Our target is a protein containing the adenylation domain of an NAD-dependent DNA ligase. The site we are looking at is mostly helical, with arginines and lysines around a patch of nonpolar and aromatic side chains.

Here is the target sequence: MDEKIKELIGRRRRQILVHSIIYYRLNDNLIPDSTWAAWAVELKQLQDQYPEIAKQCCYAEAYKDFDPSTGYNLPLYDEKAISVAHHLINYRDKKGM

And here is the starting design, a minibinder of 89 residues: MFKLFKKKYDFKSEEEALKVLIELYEEFKKEGFSDTYLFLKEVSKAFGMDEEFAEELETLPDPNKENAIEMLEYVVYLYFSLKEKKEQQ

Folding the sequences together gives this model.
Amino acid sequence: MDEKIKELIGRRRRQILVHSIIYYRLNDNLIPDSTWAAWAVELKQLQDQYPEIAKQCCYAEAYKDFDPSTGYNLPLYDEKAISVAHHLINYRDKKGM
Amino acid sequence: MFKLFKKKYDFKSEEEALKVLIELYEEFKKEGFSDTYLFLKEVSKAFGMDEEFAEELETLPDPNKENAIEMLEYVVYLYFSLKEKKEQQ
Repeated sequence: MDEKIKELIGRRRRQILVHSIIYYRLNDNLIPDSTWAAWAVELKQLQDQYPEIAKQCCYAEAYKDFDPSTGYNLPLYDEKAISVAHHLINYRDKKGM
Repeated sequence: MFKLFKKKYDFKSEEEALKVLIELYEEFKKEGFSDTYLFLKEVSKAFGMDEEFAEELETLPDPNKENAIEMLEYVVYLYFSLKEKKEQQ
């Protein structure tokens, strides 16, 4: 149970952060807005339901007071997340060639 | 540990890697496992990639029946992209 919840919280945090970076910093978009919104609502619900588990997951400080309506206040300058964002964009561009 | 992932791989082409990865994914499903993120973690071990590789794959949209092949194509792309970077260091 705890490992499944940890995996899901971590995955939603990584998904939300990387795609927020794509949107706000790289001026691009790889997923529907509805997908991002659904991830954000689910993450908020998970963190409210499992607050002690959420503290053990990646990006805990950044998501402590997570506002599911926007990604603007997330750590958009995180170098690892920016690198992942570029990999995703480069793949889309390579595949489109 | 799944028996399918006992072998270590060092692929020389994206086409070869994708073919093998698709075969592994079909065998994973035949064994009754449906957790695609478990599959991705096992792939990182078999491809000799670190835990960061597996975590990077978690930024993709959730896997489903309709996007599975595209996801595997991304895994292959990332594998060679990261492998080339390491060889330049």

Every structure here is a computed model, and every effect on binding is predicted from those models rather than measured. Each variant is compared with the best design so far, which I'll call the parent sequence.

We begin in the binder's helix 3. Were the binder to take on E56D, the predicted result would be a loss of binding. E56 rests against target V84 and H87 and hydrogen-bonds to the histidine. Aspartate, a carbon shorter, keeps only the V84 contact, and binder E52 loses its salt bridge to target K80. The charge is unchanged, so reach seems to matter.

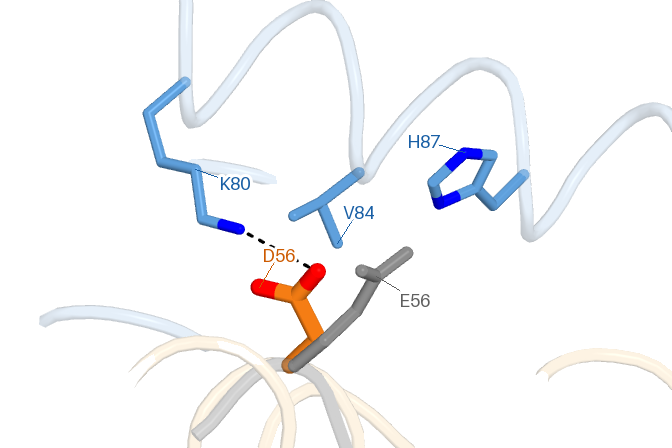
E56D beside target K80, V84 and H87, with the old side chain gray, the new one orange and target residues blue. These views use one predicted model apiece and draw its polar contacts as dashes; the text goes by what most predictions agree on, which may be fewer bonds.

On the next prediction, E52L, also in helix 3, would make binding weaker. Glutamate both lies against target K80 and pairs with its charge. Leucine still touches the lysine but cannot form a salt bridge, which suggests that the charge pairing is what counts here.

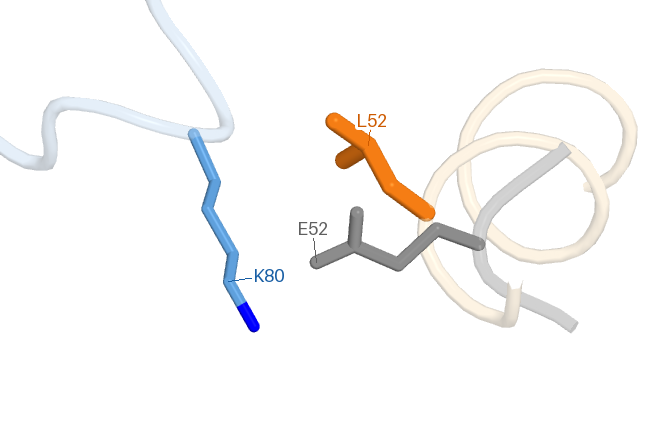
E52L beside target K80.

The variant combining D62W, in a binder loop, with Y74W, in helix 4, is predicted to bind far less strongly. In the parent sequence, D62 forms salt bridges with target R11 and R12 and a hydrogen bond with Q15, while Y74 sits against target L88 and Y91. The variant cannot be placed reliably on the target. The bulky tryptophans may not fit, but we can't apportion the blame.

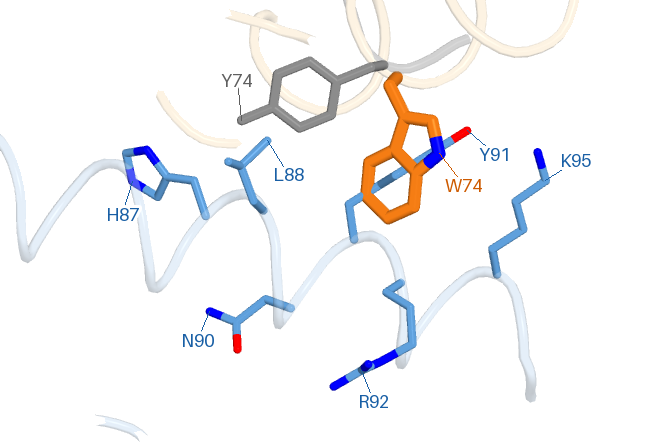
Y74W, with the variant laid onto the parent's pose, near target H87, L88 and Y91.

Following E58D in helix 3, modelled binding is essentially unaltered. Either acid pairs with target R14, and either sits near the like charge of target E7. The aspartate adds packing against target R11 and R14, and binder Y37 picks up contact with E7, but binder E52 loses its bridge to K80. These shifts may cancel, and the parent sequence stays as it is.

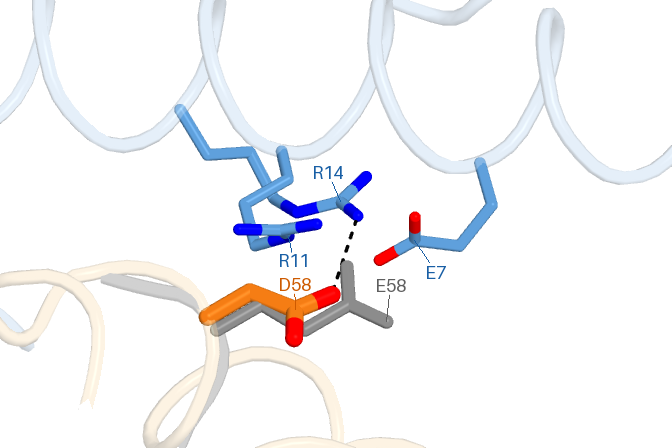
E58D among target E7, R11 and R14.

Were the binder to take on E56L in helix 3 together with L82K in helix 4, we would expect a loss of binding. Leucine cannot supply E56's hydrogen bond to target H87, a residue that L82 only grazes. That makes position 56 a plausible cause, but the edits come together and the variant's placement is too uncertain to show new contacts.

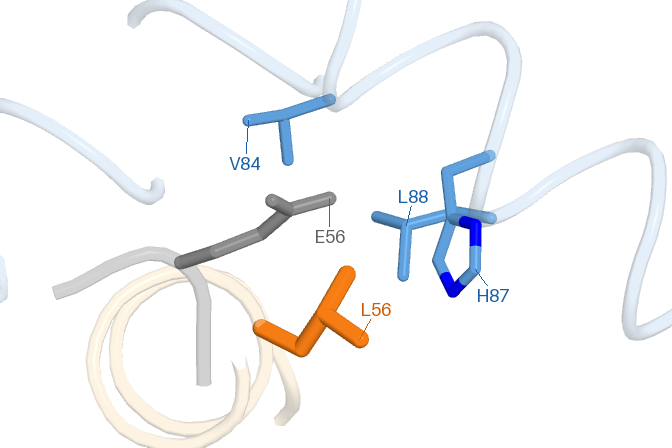
E56L near target V84, H87 and L88.

By the same kind of prediction, E56W alone would make binding weaker. Again there is no dependable bound structure. With aspartate and tryptophan each falling short, I infer that glutamate's length and polar tip suit the job of lying along target V84 while reaching H87.

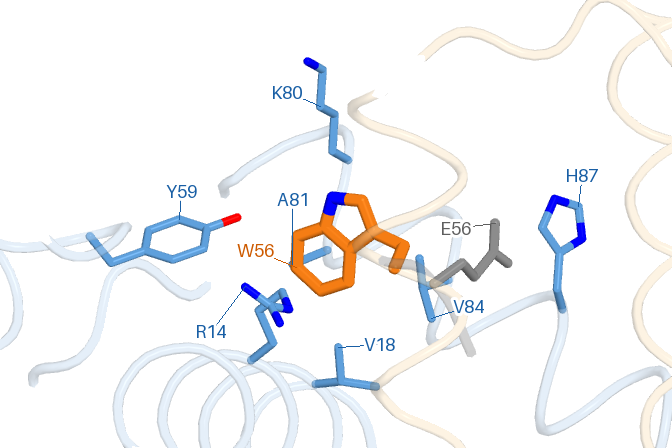
E56W with surrounding target residues, including R14, K80, V84 and H87.

In helix 1, the E14D variant probably binds less strongly, according to the model. Binder E14 forms a salt bridge with target K94, whereas D14 makes no lasting contact with the target. The shorter acid apparently cannot span the gap.

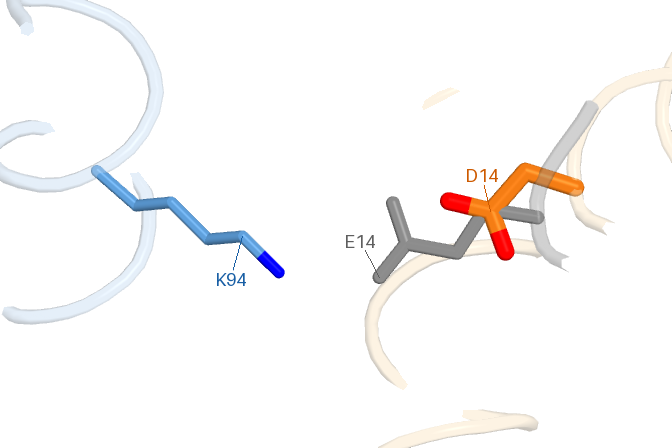
E14D beside target K94.

Following K41R in helix 2, predicted binding is greatly enhanced. The lysine has no consistent partner on the target, but the arginine forms a salt bridge with target E7, plausibly because its broad guanidinium group reaches farther. The gain comes even though binder E55 loses its bridge to target R14 and binder D62 its bridge to R11. K41R enters the parent sequence.

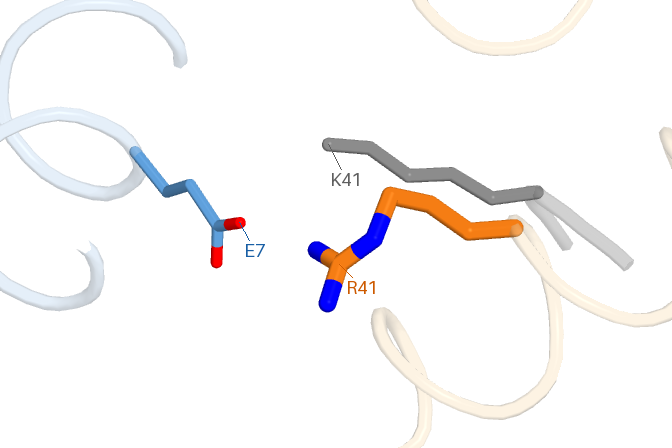
K41R beside target E7.

Were this new parent to take on Y74Q, the computed result would be a large loss of binding. The tyrosine in helix 4 covers target L88 and Y91, and glutamine holds only Y91. New contacts elsewhere, such as binder P61 against target I31, don't compensate, and binder E58 comes close to the like charge of target E7. This patch seems to call for the ring's broad nonpolar face.

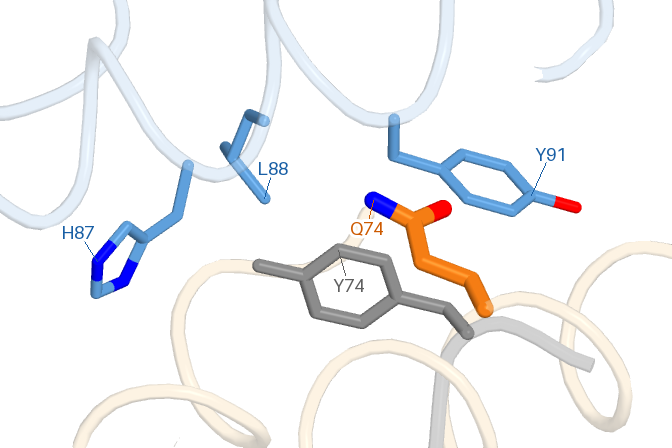
Y74Q near target H87, L88 and Y91.

As predicted here, Y37D in helix 2 would make binding much weaker. The tyrosine leans on target R11. Aspartate forms a salt bridge with it instead, and binder E58, L60 and D62 also gain polar contacts there. But D37 lies near target E7, E58 stops packing against R11, and binder T59 loses its hold on target V18 and H19. In this sequence, crowded negative charge and lost packing may outweigh the new bonds.

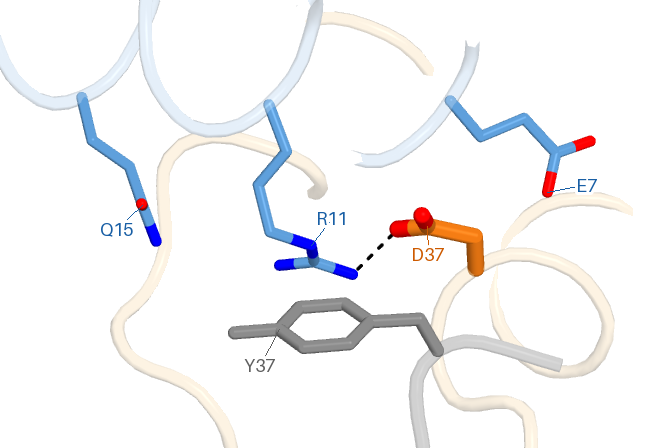
Y37D among target E7, R11 and Q15.

The E73K variant, in helix 4, is expected to bind more strongly. It gives up a salt bridge to target K95 for a lysine that merely brushes target Y91, so the edited residue's own contacts don't explain the gain. The benefit may be indirect, since binder E70 now packs against and hydrogen-bonds to Y91, and binder E58 pairs with target R11. We carry E73K forward.

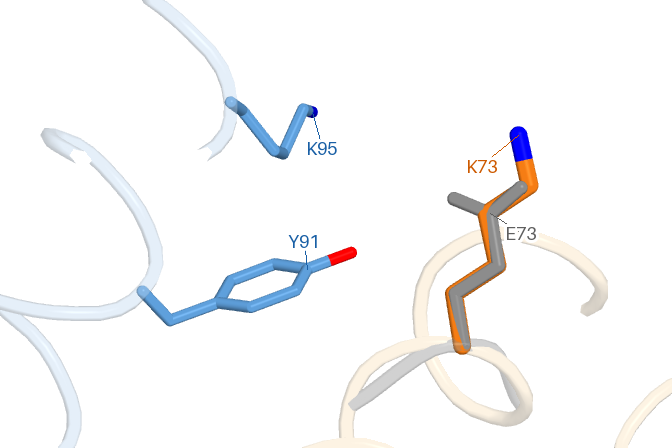
E73K near target Y91 and K95.

Following S81V, farther along helix 4, computed binding is enhanced. Serine makes no persistent target contact, and valine only skims target H87. Valine might stabilize the helix or add a little nonpolar surface at the rim, but the contacts leave the reason open. S81V joins K41R and E73K in the parent sequence.

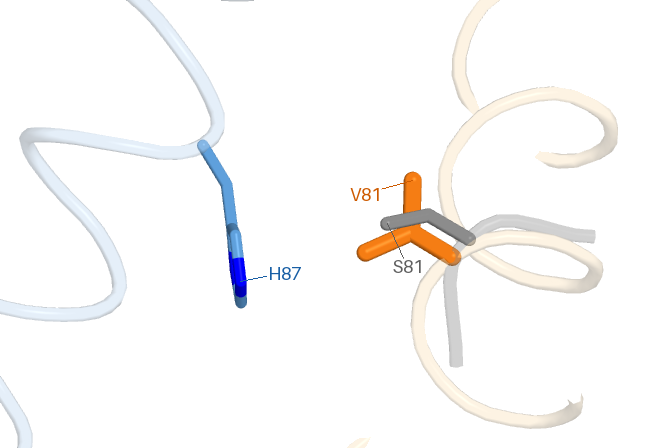
S81V beside target H87.

Were the binder to take on both T59V in helix 3 and Y74I in helix 4, the predicted result would be a large loss of binding. V59 keeps threonine's contacts with target R14, V18, H19 and V84, and adds Q15. Y74 by now spans target H87, L88 and Y91, whereas isoleucine reaches only Y91. The salt bridges of binder R41 and E52 also go. Lost ring packing is a reasonable suspect, though neither edit is tested alone.

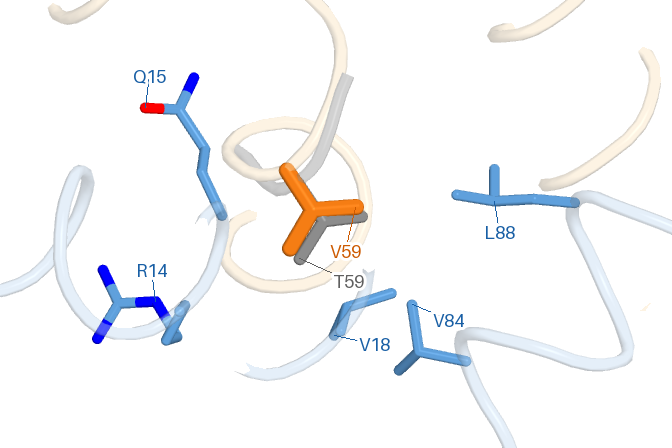
T59V among target R14, Q15, V18, V84 and L88.

On this prediction, D62G in the loop would make binding weaker. Removing the side chain removes a salt bridge to target R12 and a hydrogen bond to target Q15, and glycine may also loosen the loop. Added contacts from binder E52 and E55 to target K80 do not make up the difference.

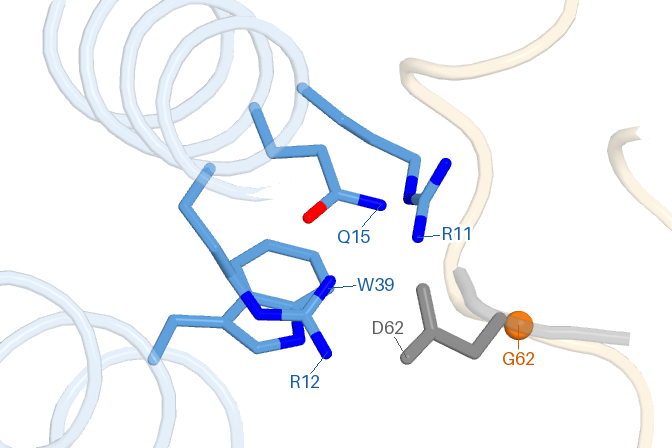
D62G near target R11, R12, Q15 and W39.

The Y74Q variant, now made from the current parent sequence, is predicted to bind far less strongly. Glutamine keeps target Y91 but lets go of H87 and L88. Binder L60 also comes away from L88, and binder E52 loses its bridge to K80. Seeing this outcome in two backgrounds strengthens the case for the tyrosine ring.

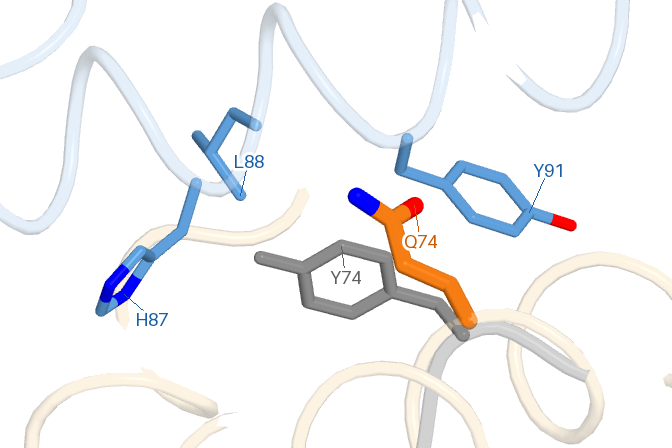
Y74Q in the current parent, near target H87, L88 and Y91.

Following Y37D in helix 2 together with E58Q in helix 3, modelled binding is enhanced, and both edits are kept. Where Y37 simply rests on target R11, D37 both packs and forms a salt bridge, though it still lies near target E7. Q58 trades E58's bridge to target R14 for hydrogen bonds to R14 and E7, plus a backbone hydrogen bond to Q15. Binder D62 also regains its bridge to R11. Recall that Y37D alone fares far worse in an earlier parent. Neutralizing position 58 may make room for an acid at 37, but E58Q is never tested alone, and the parent has changed too.

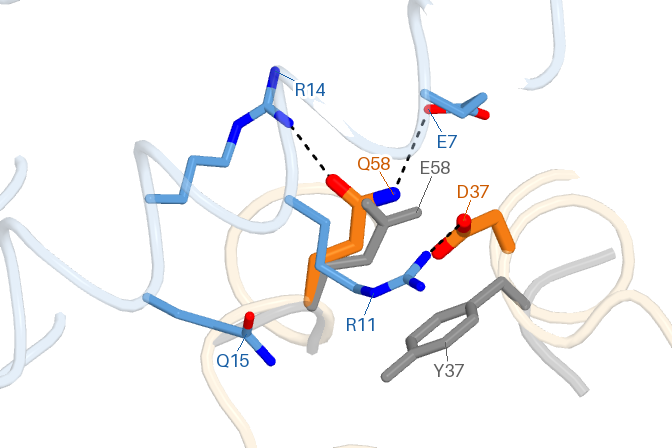
E58Q and Y37D among target E7, R11, R14 and Q15.

That gives us the best design overall. It carries Y37D, K41R, E58Q, E73K and S81V, its interface is modelled with confidence, and it is predicted to bind far better than the starting design.

Here is its sequence: MFKLFKKKYDFKSEEEALKVLIELYEEFKKEGFSDTDLFLREVSKAFGMDEEFAEELQTLPDPNKENAIEMLKYVVYLYFVLKEKKEQQ

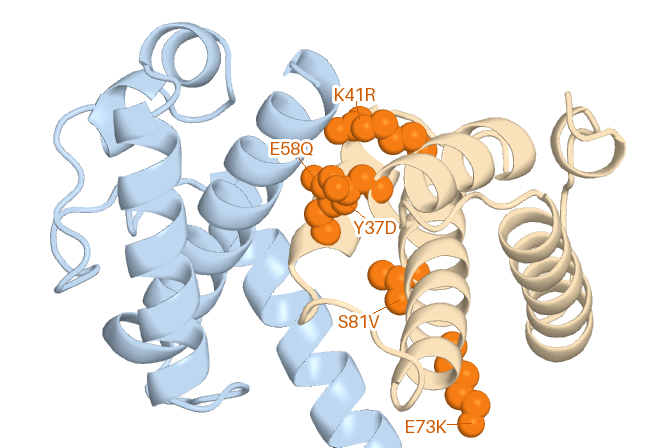
The final complex, with the target pale blue, the binder pale orange and side chains that differ from the start as orange spheres.

So what does this target want from a binder? The predictions favor acids facing its basic residues: glutamate at 14 for target K94, glutamate at 52 for K80, and aspartate at 62 for R11 and R12. On the less polar patch they favor tyrosine at 74, across target H87, L88 and Y91, and glutamate at 56, reaching from V84 to H87. Binder T59, L60, E70, Y77 and L78 add to the packing, though none is edited on its own.

Around target E7, the predictions favor arginine at 41, the only edit to give a large gain, and they accept aspartate at 37 in company with a neutral glutamine at 58. At the rim they prefer lysine at 73 and valine at 81, for less clear reasons. They argue against shortening the glutamates at 14 and 56, removing the acids at 52 and 62, putting tryptophan at 56, giving up the tyrosine at 74, and placing acids at both 37 and 58 beside the target's own E7.